Design review of a minibinder against the ChsH2 C-terminal OB-fold domain-containing protein

The target is the ChsH2 C-terminal OB-fold domain-containing protein from Mycobacteriales.

Target sequence: MKELGELSLGRSLLLQLDGQSPRLAASRCPSCGDVRIPQREVCCNHQVTCEPIQLSGLGTIYEAVHISLPPSGFDEPFWAGFIDLEEGPRFFAQIGCEPGEGNPEHGEVVEMFVEPIGSAESQILAPVFRRVGSHAAL

Starting binder sequence: RLFIFTTIYEDGSYQILIRKYDKKGNKKEKVITSKGSFDDILKEIKKVIKEYGYPVPEDPDAIQIMHGPDNNPSIIRVPLPD

Predicted structure:
Amino acid sequence: MKELGELSLGRSLLLQLDGQSPRLAASRCPSCGDVRIPQREVCCNHQVTCEPIQLSGLGTIYEAVHISLPPSGFDEPFWAGFIDLEEGPRFFAQIGCEPGEGNPEHGEVVEMFVEPIGSAESQILAPVFRRVGSHAAL
Amino acid sequence: RLFIFTTIYEDGSYQILIRKYDKKGNKKEKVITSKGSFDDILKEIKKVIKEYGYPVPEDPDAIQIMHGPDNNPSIIRVPLPD
């Protein structure tokens, strides 16, 4: 059985509520506001129970890398990188590029979508970040 | 800034890409290619972190693994401080 919708240390990076698109699942310390992915049960600093939250998916590219030799489970090159999410966490994910777009660069604003990634033989739904406005219609 | 990206291949080989920006912003990259178990990969990554003058992260979640559709590790990365 193949896992769907996960790109992390565990199955539950994406959480889908009824009638909604999946979002990144995180935790927030109620004492200091520290936001973490993967979710934590207890804050590292305050020994209090963390609140489960869902993140917006908005962020900026911190550093991108072109994966030119596809790793295990992938059959095409792709861009990936660290995204500084607006809620605070730095999250590593695939960066989607449309034909005619320039390479992803530091500081570009991106938004998360849930898209299939992997190989022609096997795909999972996962976070893919795309530059805001690159998908712009006229 | 220092970035470490490790890609893992089906044949048990792996590549550690080390990217560092100098004071002028010029990018320098080094690639280490080897074979080994997942534990060997983690040890090598920690060794690289130390060699570049960073403390090895104590948080068990600081070494992040992206899994492919086959549920095998495909990319390991370590977010390091600026």
């Amino acid at each position: 059985m193949k896992e769907l919708g996960e790109l992390s240390l565990g199955r539950s990076l994406l959480l889908q509520l009824d009638g909604q698109s999946p979002r990144l699942a995180a935790s927030r310390c109620p004492s200091c506001g520290d936001v973490r992915i993967p979710q934590r049960e207890v804050c590292c600093n305050h020994q209090v129970t963390c609140e489960p939250i869902q993140l917006s998916g908005l962020g900026t590219i911190y550093e991108a890398v072109h994966i030119s030799l596809p790793p295990s489970g992938f059959d095409e090159p792709f861009w990936a990188g660290f995204i500084d999410l607006e809620e605070g966490p730095r999250f590593f994910a695939q960066i989607g590029c449309e034909p005619g777009e320039g390479n992803p660069e530091h500081g570009e604003v991106v938004e998360m979508f849930v898209e299939p990634i992997g190989s022609a033989e096997s795909q999972i739904l996962a976070p893919v970040f795309r530059r805001v406005g690159s998908h712009a219609a006229l | 800034r220092l970035f470490i990206f490790t890609t893992i291949y089906e044949d048990g080989s792996y590549q550690i890409l080390i990217r560092k920006y100098d004071k002028k912003g010029n990018k320098k990259e080094k690639v280490i290619t080897s074979k080994g178990s997942f534990d060997d990969i983690l040890k090598e990554i920690k060794k690289v972190i130390k060699e570049y003058g960073y403390p090895v992260p104590e948080d068990p979640d600081a070494i992040q693994i992206m899994h492919g559709p086959d549920n095998n590790p495909s990319i390991i990365r370590v977010p390091l401080p600026d």

Every structure and binding effect described here is a model's prediction, plausible perhaps, but not measured.

The first candidate makes two binder substitutions, D59E+Q64W. D59, in a loop, only grazes the target's R36 and R40, while the strand residue Q64 brushes the target's R90 and F92. The pair underperforms in silico, and the starting design remains the parent sequence. E59 finds no steady partner and W64 packs against F92, but the pose shifts. Binder Y9 gains a hydrogen bond to the target's L69 backbone, while binder I8 loses its backbone hydrogen bond with target S72 and binder P69 leaves target G118 and S122. The bulky indole may displace the binder, though the two substitutions cannot be separated.

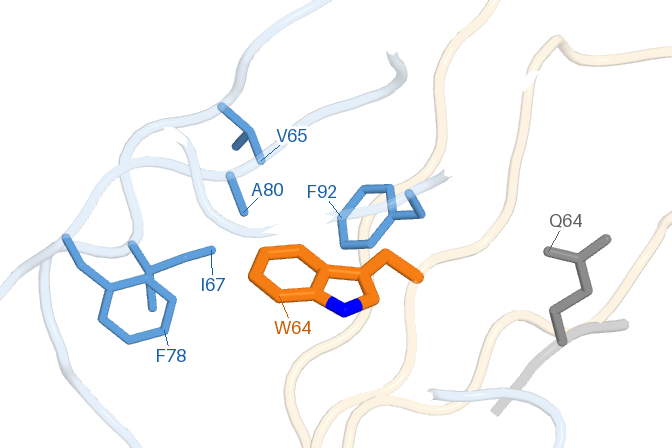
Q64W with the old binder laid onto the new pose, showing the old side chain in gray, the new one in orange and target V65, I67, F78, A80 and F92 in blue. Here and below, any dashes link polar atoms that lie close in one sampled model; the discussion ignores those that don't recur across predictions.

V78F enlarges a binder strand residue that has only marginal contact with the target's F82. The predicted effect is positive, and V78F enters the parent sequence. The new ring is just as marginal against F82, and binder S74 loses its contact with target F74, so the contacts do not explain the gain.

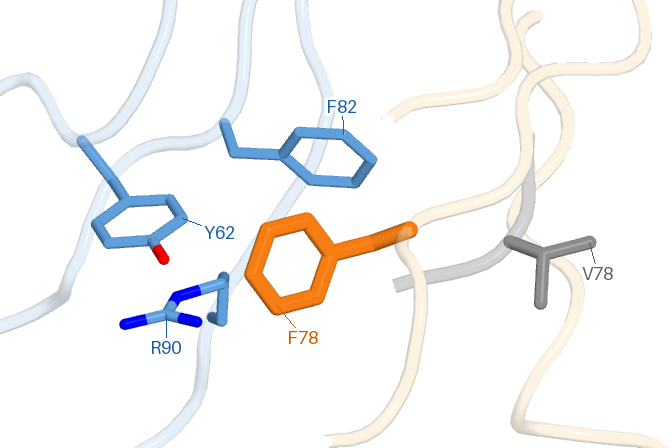
V78F beside target Y62, F82 and R90.

R19K replaces a binder strand arginine that forms a salt bridge with the target's E63 and a hydrogen bond to its A64 backbone. Predicted affinity is much lower. Lysine nevertheless makes both interactions, and binder R1 gains contact with target Y62. Arginine's flat guanidinium group may hold the two partners with better geometry than a single amine can, but the contacts themselves show no loss.

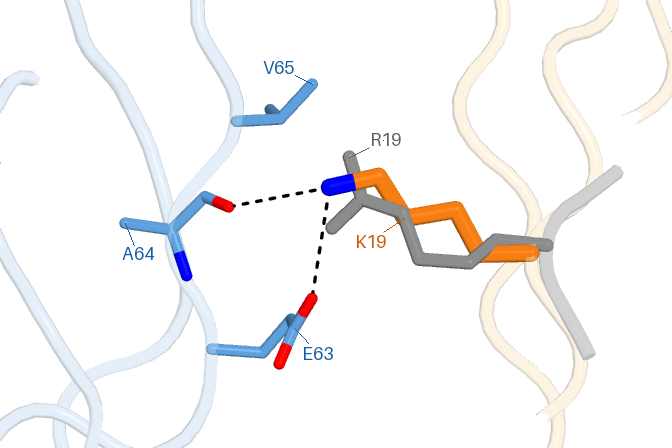
R19K with target E63, A64 and V65.

The next candidate is M66F+P81D. On a binder strand, M66 lies against the target's F74, F78, F92 and A93, whereas the loop residue P81 has no lasting contact. Predicted affinity is essentially unchanged, and neither substitution is retained. F66 keeps the three aromatic partners and trades A93 for the target's I117, while D81 forms a hydrogen bond with target Y62. Both look chemically reasonable, yet together they bring no net benefit in this parent.

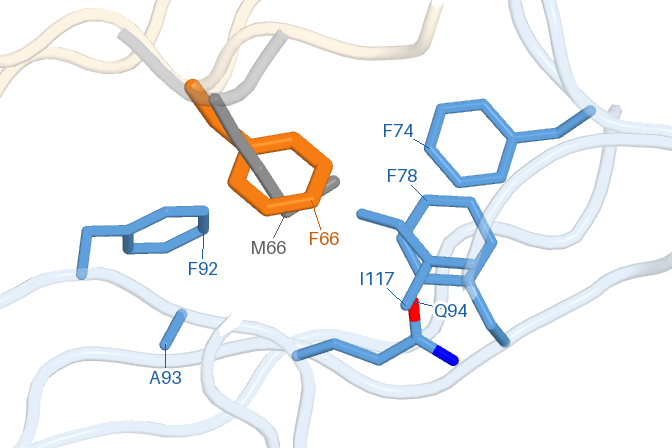
M66F among target F74, F78, F92, A93, Q94 and I117.

Q64F changes a binder glutamine that, in the current parent, packs on the target's F92 and hydrogen bonds to the backbone of R90 and F92. The predicted effect is strongly negative. The model cannot place this binder with confidence, so there are no new contacts to interpret. A phenyl ring cannot replace the amide's hydrogen bonds, and the result with Q64W is also consistent with a site that suits glutamine better than a large aromatic.

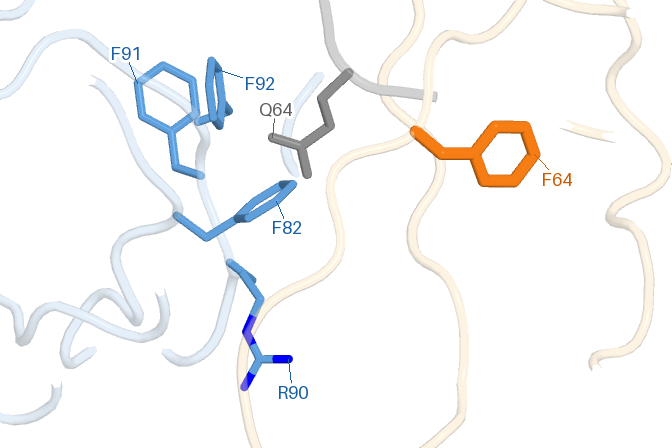
Q64F laid onto the earlier design's pose, with target F82, R90, F91 and F92.

R1E reverses the charge of the binder's first residue, which only skims the target's Y62. The candidate is level with the parent in silico and is set aside. E1 packs against Y62 and hydrogen bonds to it, but a bond at the end of a chain probably competes with water and adds little.

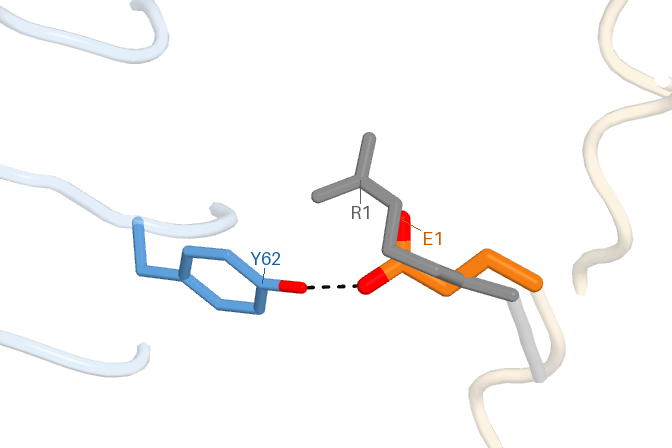
R1E next to target Y62.

D61Y alters a binder loop aspartate that forms a salt bridge with the target's R40. It underperforms badly in silico, and no reliable binding pose emerges. Tyrosine removes the negative charge and adds considerable bulk, and either could explain the result beside this positively charged part of the target.

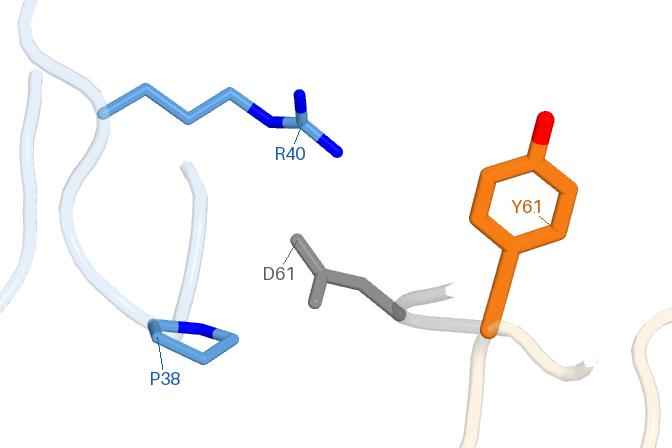
D61Y laid onto the earlier design's pose, with target P38 and R40.

In Y21R, the outgoing binder strand tyrosine both packs on the target's E63 and hydrogen bonds to it. The predicted effect is neutral, so the parent stands. R21 keeps the packing and forms a salt bridge with E63. Elsewhere, binder S74 regains target F74 and binder P69 loses target I124. With binder R19 already paired to E63, a second positive charge may offer no more than the hydroxyl does.

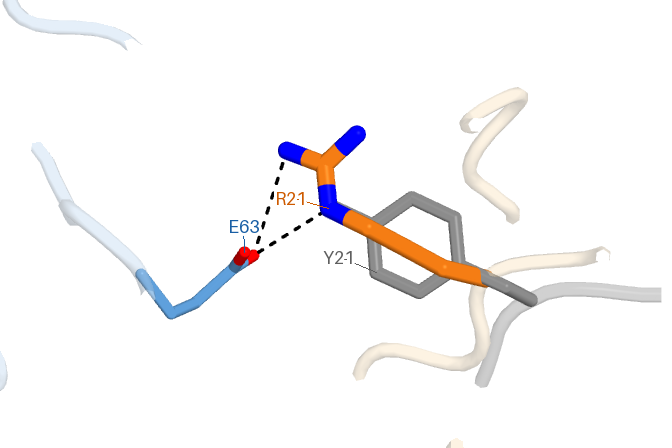
Y21R facing target E63.

M66F+R77A combines two binder strand substitutions. M66 rests on the target's F74, F78, F92 and A93, and R77 makes only slight contact with target F82. This candidate outperforms the parent in silico, and both substitutions are carried forward. F66 keeps all of methionine's partners and adds the target's Q94 and I117, while A77 packs on F82 and F92. Binder F3, Q64 and S74 gain contacts with target F82, F91 and F74, respectively, although binder T7 loses target I67. Removing a long charged side chain plausibly lets the strand settle onto the aromatic surface. The earlier neutral pair containing M66F hints that R77A matters, but neither is tested alone.

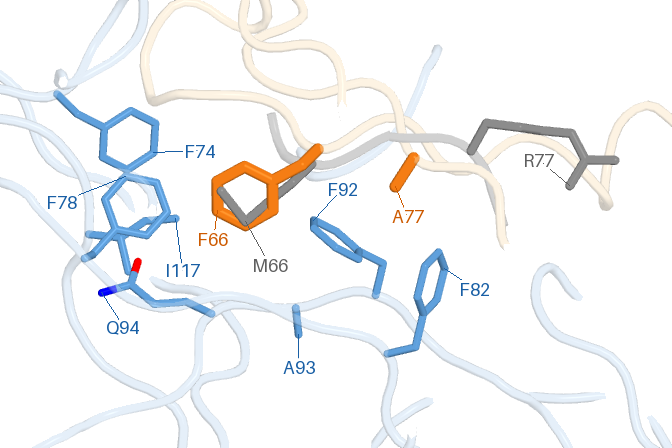
M66F+R77A with target F74, F78, F82, F92, A93, Q94 and I117.

I65L swaps isomers at a binder strand position that scarcely reaches the target's L9. Predicted affinity holds steady, and isoleucine stays. L65 has no consistent target contact, and binder T7 moves from target P71 to I67. Position 65 seems too peripheral for this change of shape to matter.

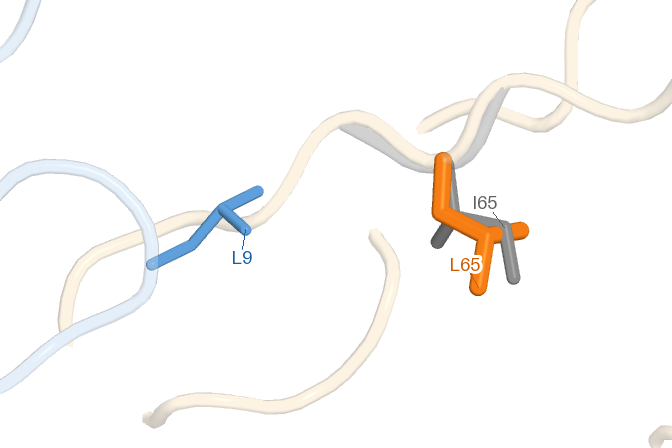
I65L near target L9.

R19K is now tried in the updated parent, where binder R19 still engages the target's E63 and the backbone of A64. The predicted effect is negative, though less severe than before. Lysine again preserves both interactions, and the only contact lost is between binder Q64 and target F91. The same direction in two backgrounds suggests a preference for arginine that goes beyond charge.

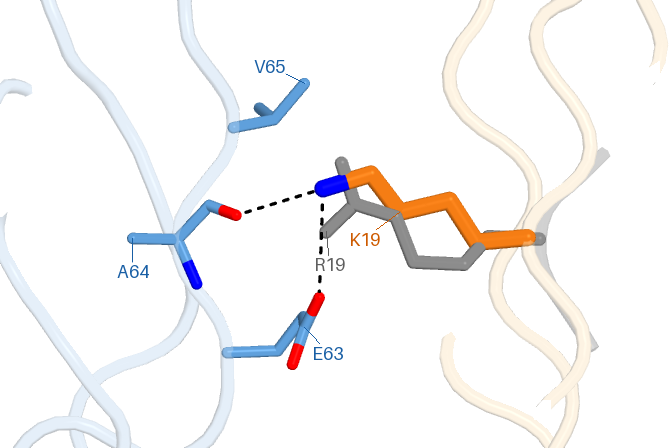
R19K in the updated parent, with target E63, A64 and V65.

I75V shortens a binder strand residue that packs against the target's I67, F78 and F92. It performs about as well as the parent in silico and is not adopted. V75 reaches only F92, so a smaller branched hydrophobe appears sufficient here, perhaps because neighboring binder residues cover much of the same surface.

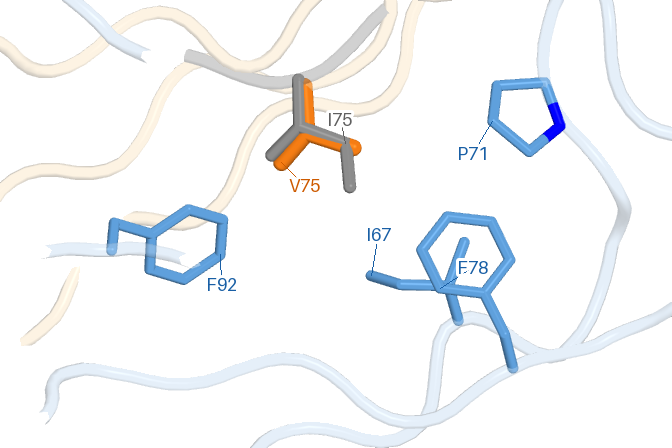
I75V with target I67, P71, F78 and F92.

Y21K+P69H changes two separate parts of the binder. Y21 packs on and hydrogen bonds to the target's E63, while the loop residue P69 nestles among target G73, G118, S122, Q123 and I124. Predicted affinity is lower. K21 forms a salt bridge with E63, and H69 hydrogen bonds to target S72 and the G73 backbone but abandons proline's other four partners. Contacts also rearrange around binder F3, F5 and I75. Since arginine is tolerated at 21, the lost proline packing is the likelier cause, although lysine may contribute.

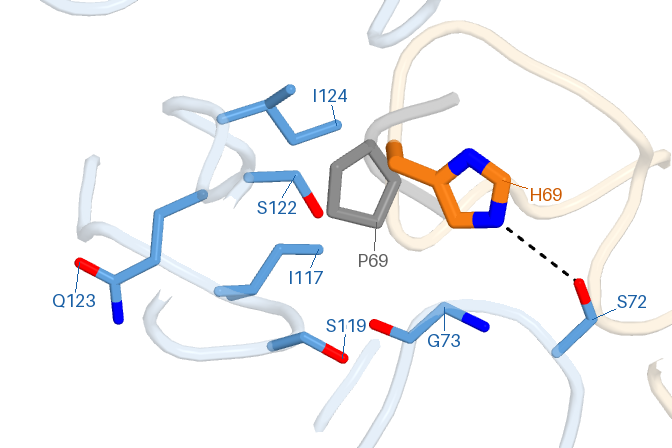
P69H with target S72, G73, I117, S119, S122, Q123 and I124.

P81D is next tested alone, replacing a binder loop proline that has no stable contact with the target. The predicted effect is positive, and D81 joins the parent sequence. The aspartate hydrogen bonds to target Y62 and forms a salt bridge with target R90, while binder T7 shifts from target P71 to I67. The salt bridge, absent in the earlier M66F+P81D candidate, may explain the benefit. A substitution from a neutral pair can evidently deserve another try in a new background.

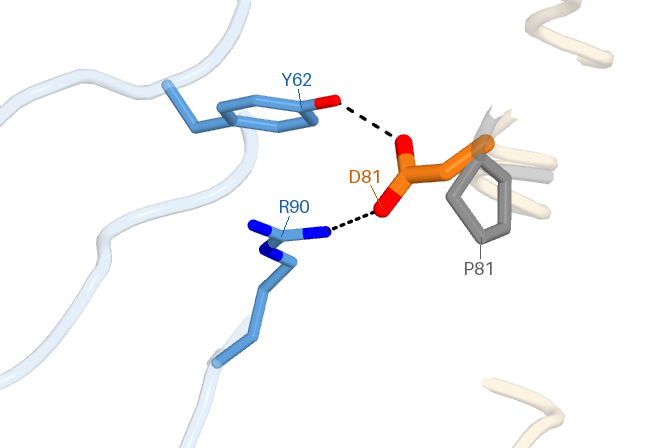
P81D with target Y62 and R90.

A77E puts a charged side chain where the binder's alanine packs on the target's F82 and F92. The candidate underperforms by a wide margin in silico. E77 still touches both rings, but binder Q64 loses target F82 and F91, and binder F66 loses target A93. Burying a carboxylate against aromatic rings is probably costly, and the extra length may push the neighboring strand away.

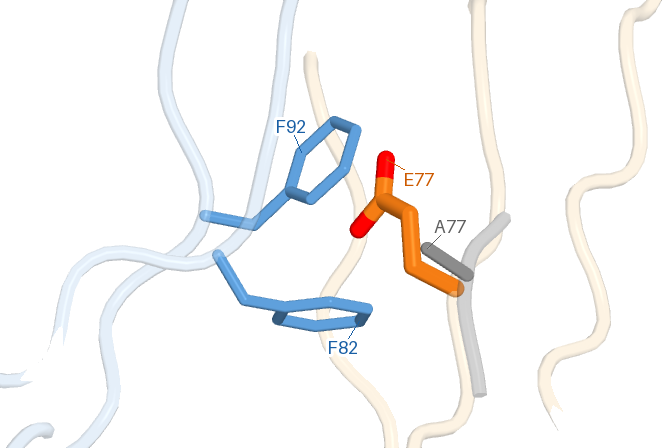
A77E against target F82 and F92.

E10T+I63T places threonine in two binder loops, where E10 packs on the target's S72 and I63 on its L4. Predicted affinity is about the same, and the parent is kept. T10 only grazes S72, T63 has no steady partner, and binder Q64 loses target F91. Unless the effects cancel, neither original side chain appears to contribute much.

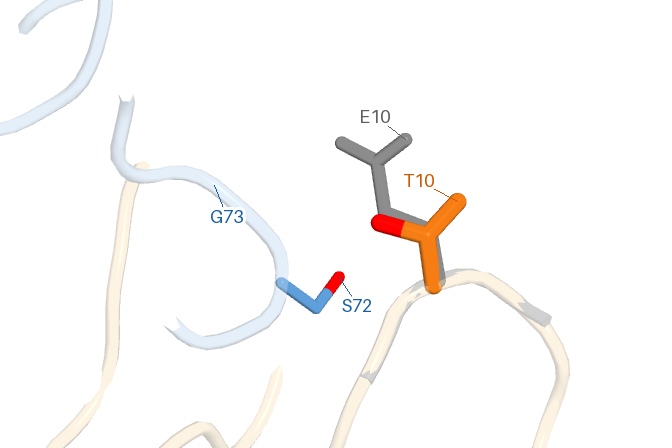
E10T near target S72 and G73.

D39Q+D59S removes two negative charges from the binder. D39 sits in a helix without regular target contact, while D59 now forms salt bridges with the target's R36 and R40. There is no clear predicted effect, and the pair is not carried forward. Neither Q39 nor S59 engages the target steadily. The bridges from D59 thus look dispensable, possibly because binder D61 serves the same basic patch.

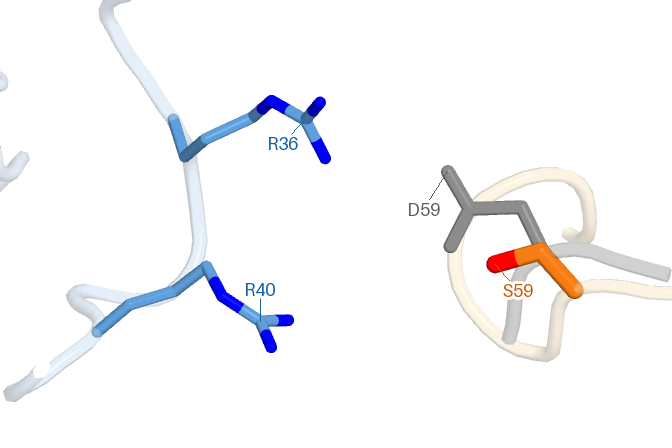
D59S with target R36 and R40.

A77V adds two methyl groups to the binder alanine that lies on the target's F82 and F92. Predicted affinity is lower, and alanine stays. Valine contacts both rings, but binder Q64 loses its packing on them, and binder T7 moves from target I67 to P71. Since even an uncharged side chain disturbs Q64, space is probably tight here, with glutamate's charge adding a further penalty.

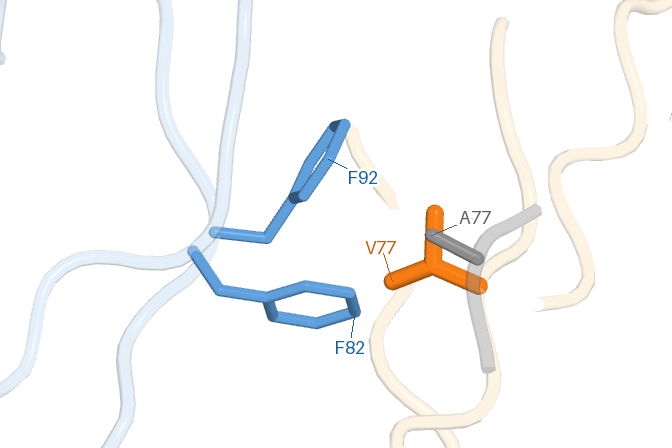
A77V against target F82 and F92.

The best design overall carries M66F+R77A+V78F+P81D. It far outperforms the starting design in silico, and its interface is predicted with confidence.

Final binder sequence: RLFIFTTIYEDGSYQILIRKYDKKGNKKEKVITSKGSFDDILKEIKKVIKEYGYPVPEDPDAIQIFHGPDNNPSIIAFPLDD

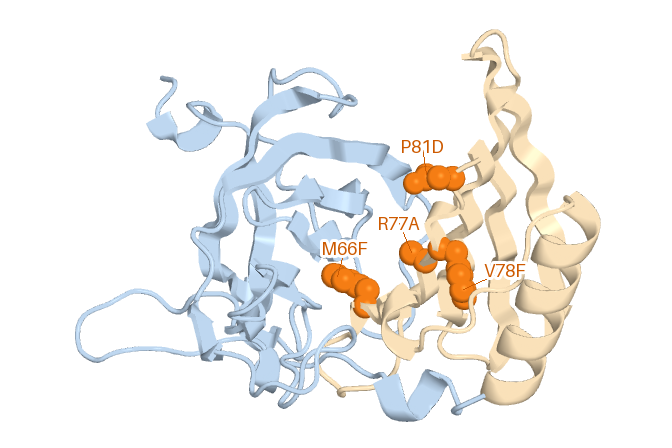
The final complex, with the target in pale blue, the binder in pale orange and side chains that differ from the start as orange spheres.

The predictions favor a binder that covers the target's aromatic surface at F74, F78, F82 and F92 with closely fitting hydrophobic side chains. In the best design, binder F3, F5, F66, I75 and A77 do this, with valine also acceptable at 75. Alanine is preferred at 77, and the benefit of F66 is seen only alongside it. Phenylalanine is favored at binder position 78, for reasons the contacts leave open. Binder P69 against the target loop around G118 and S122 is worth preserving, as is the backbone pairing of binder I8 with target S72, though neither is tested in isolation.

Around this surface, the predictions favor specific polar partners on the binder: glutamine at 64 for the target's R90 and F92 backbone, arginine at 19 for target E63 and A64, aspartate at 61 for target R36 and R40, and aspartate at 81 for target Y62 and R90. Binder positions 1, 10, 21, 39, 59, 63 and 65 each tolerate at least one replacement without gaining from it. The predictions argue against large aromatics at 64, tyrosine at 61, lysine at 19, and glutamate or valine at 77, as well as against assuming that a new hydrogen bond or salt bridge is enough to raise predicted affinity.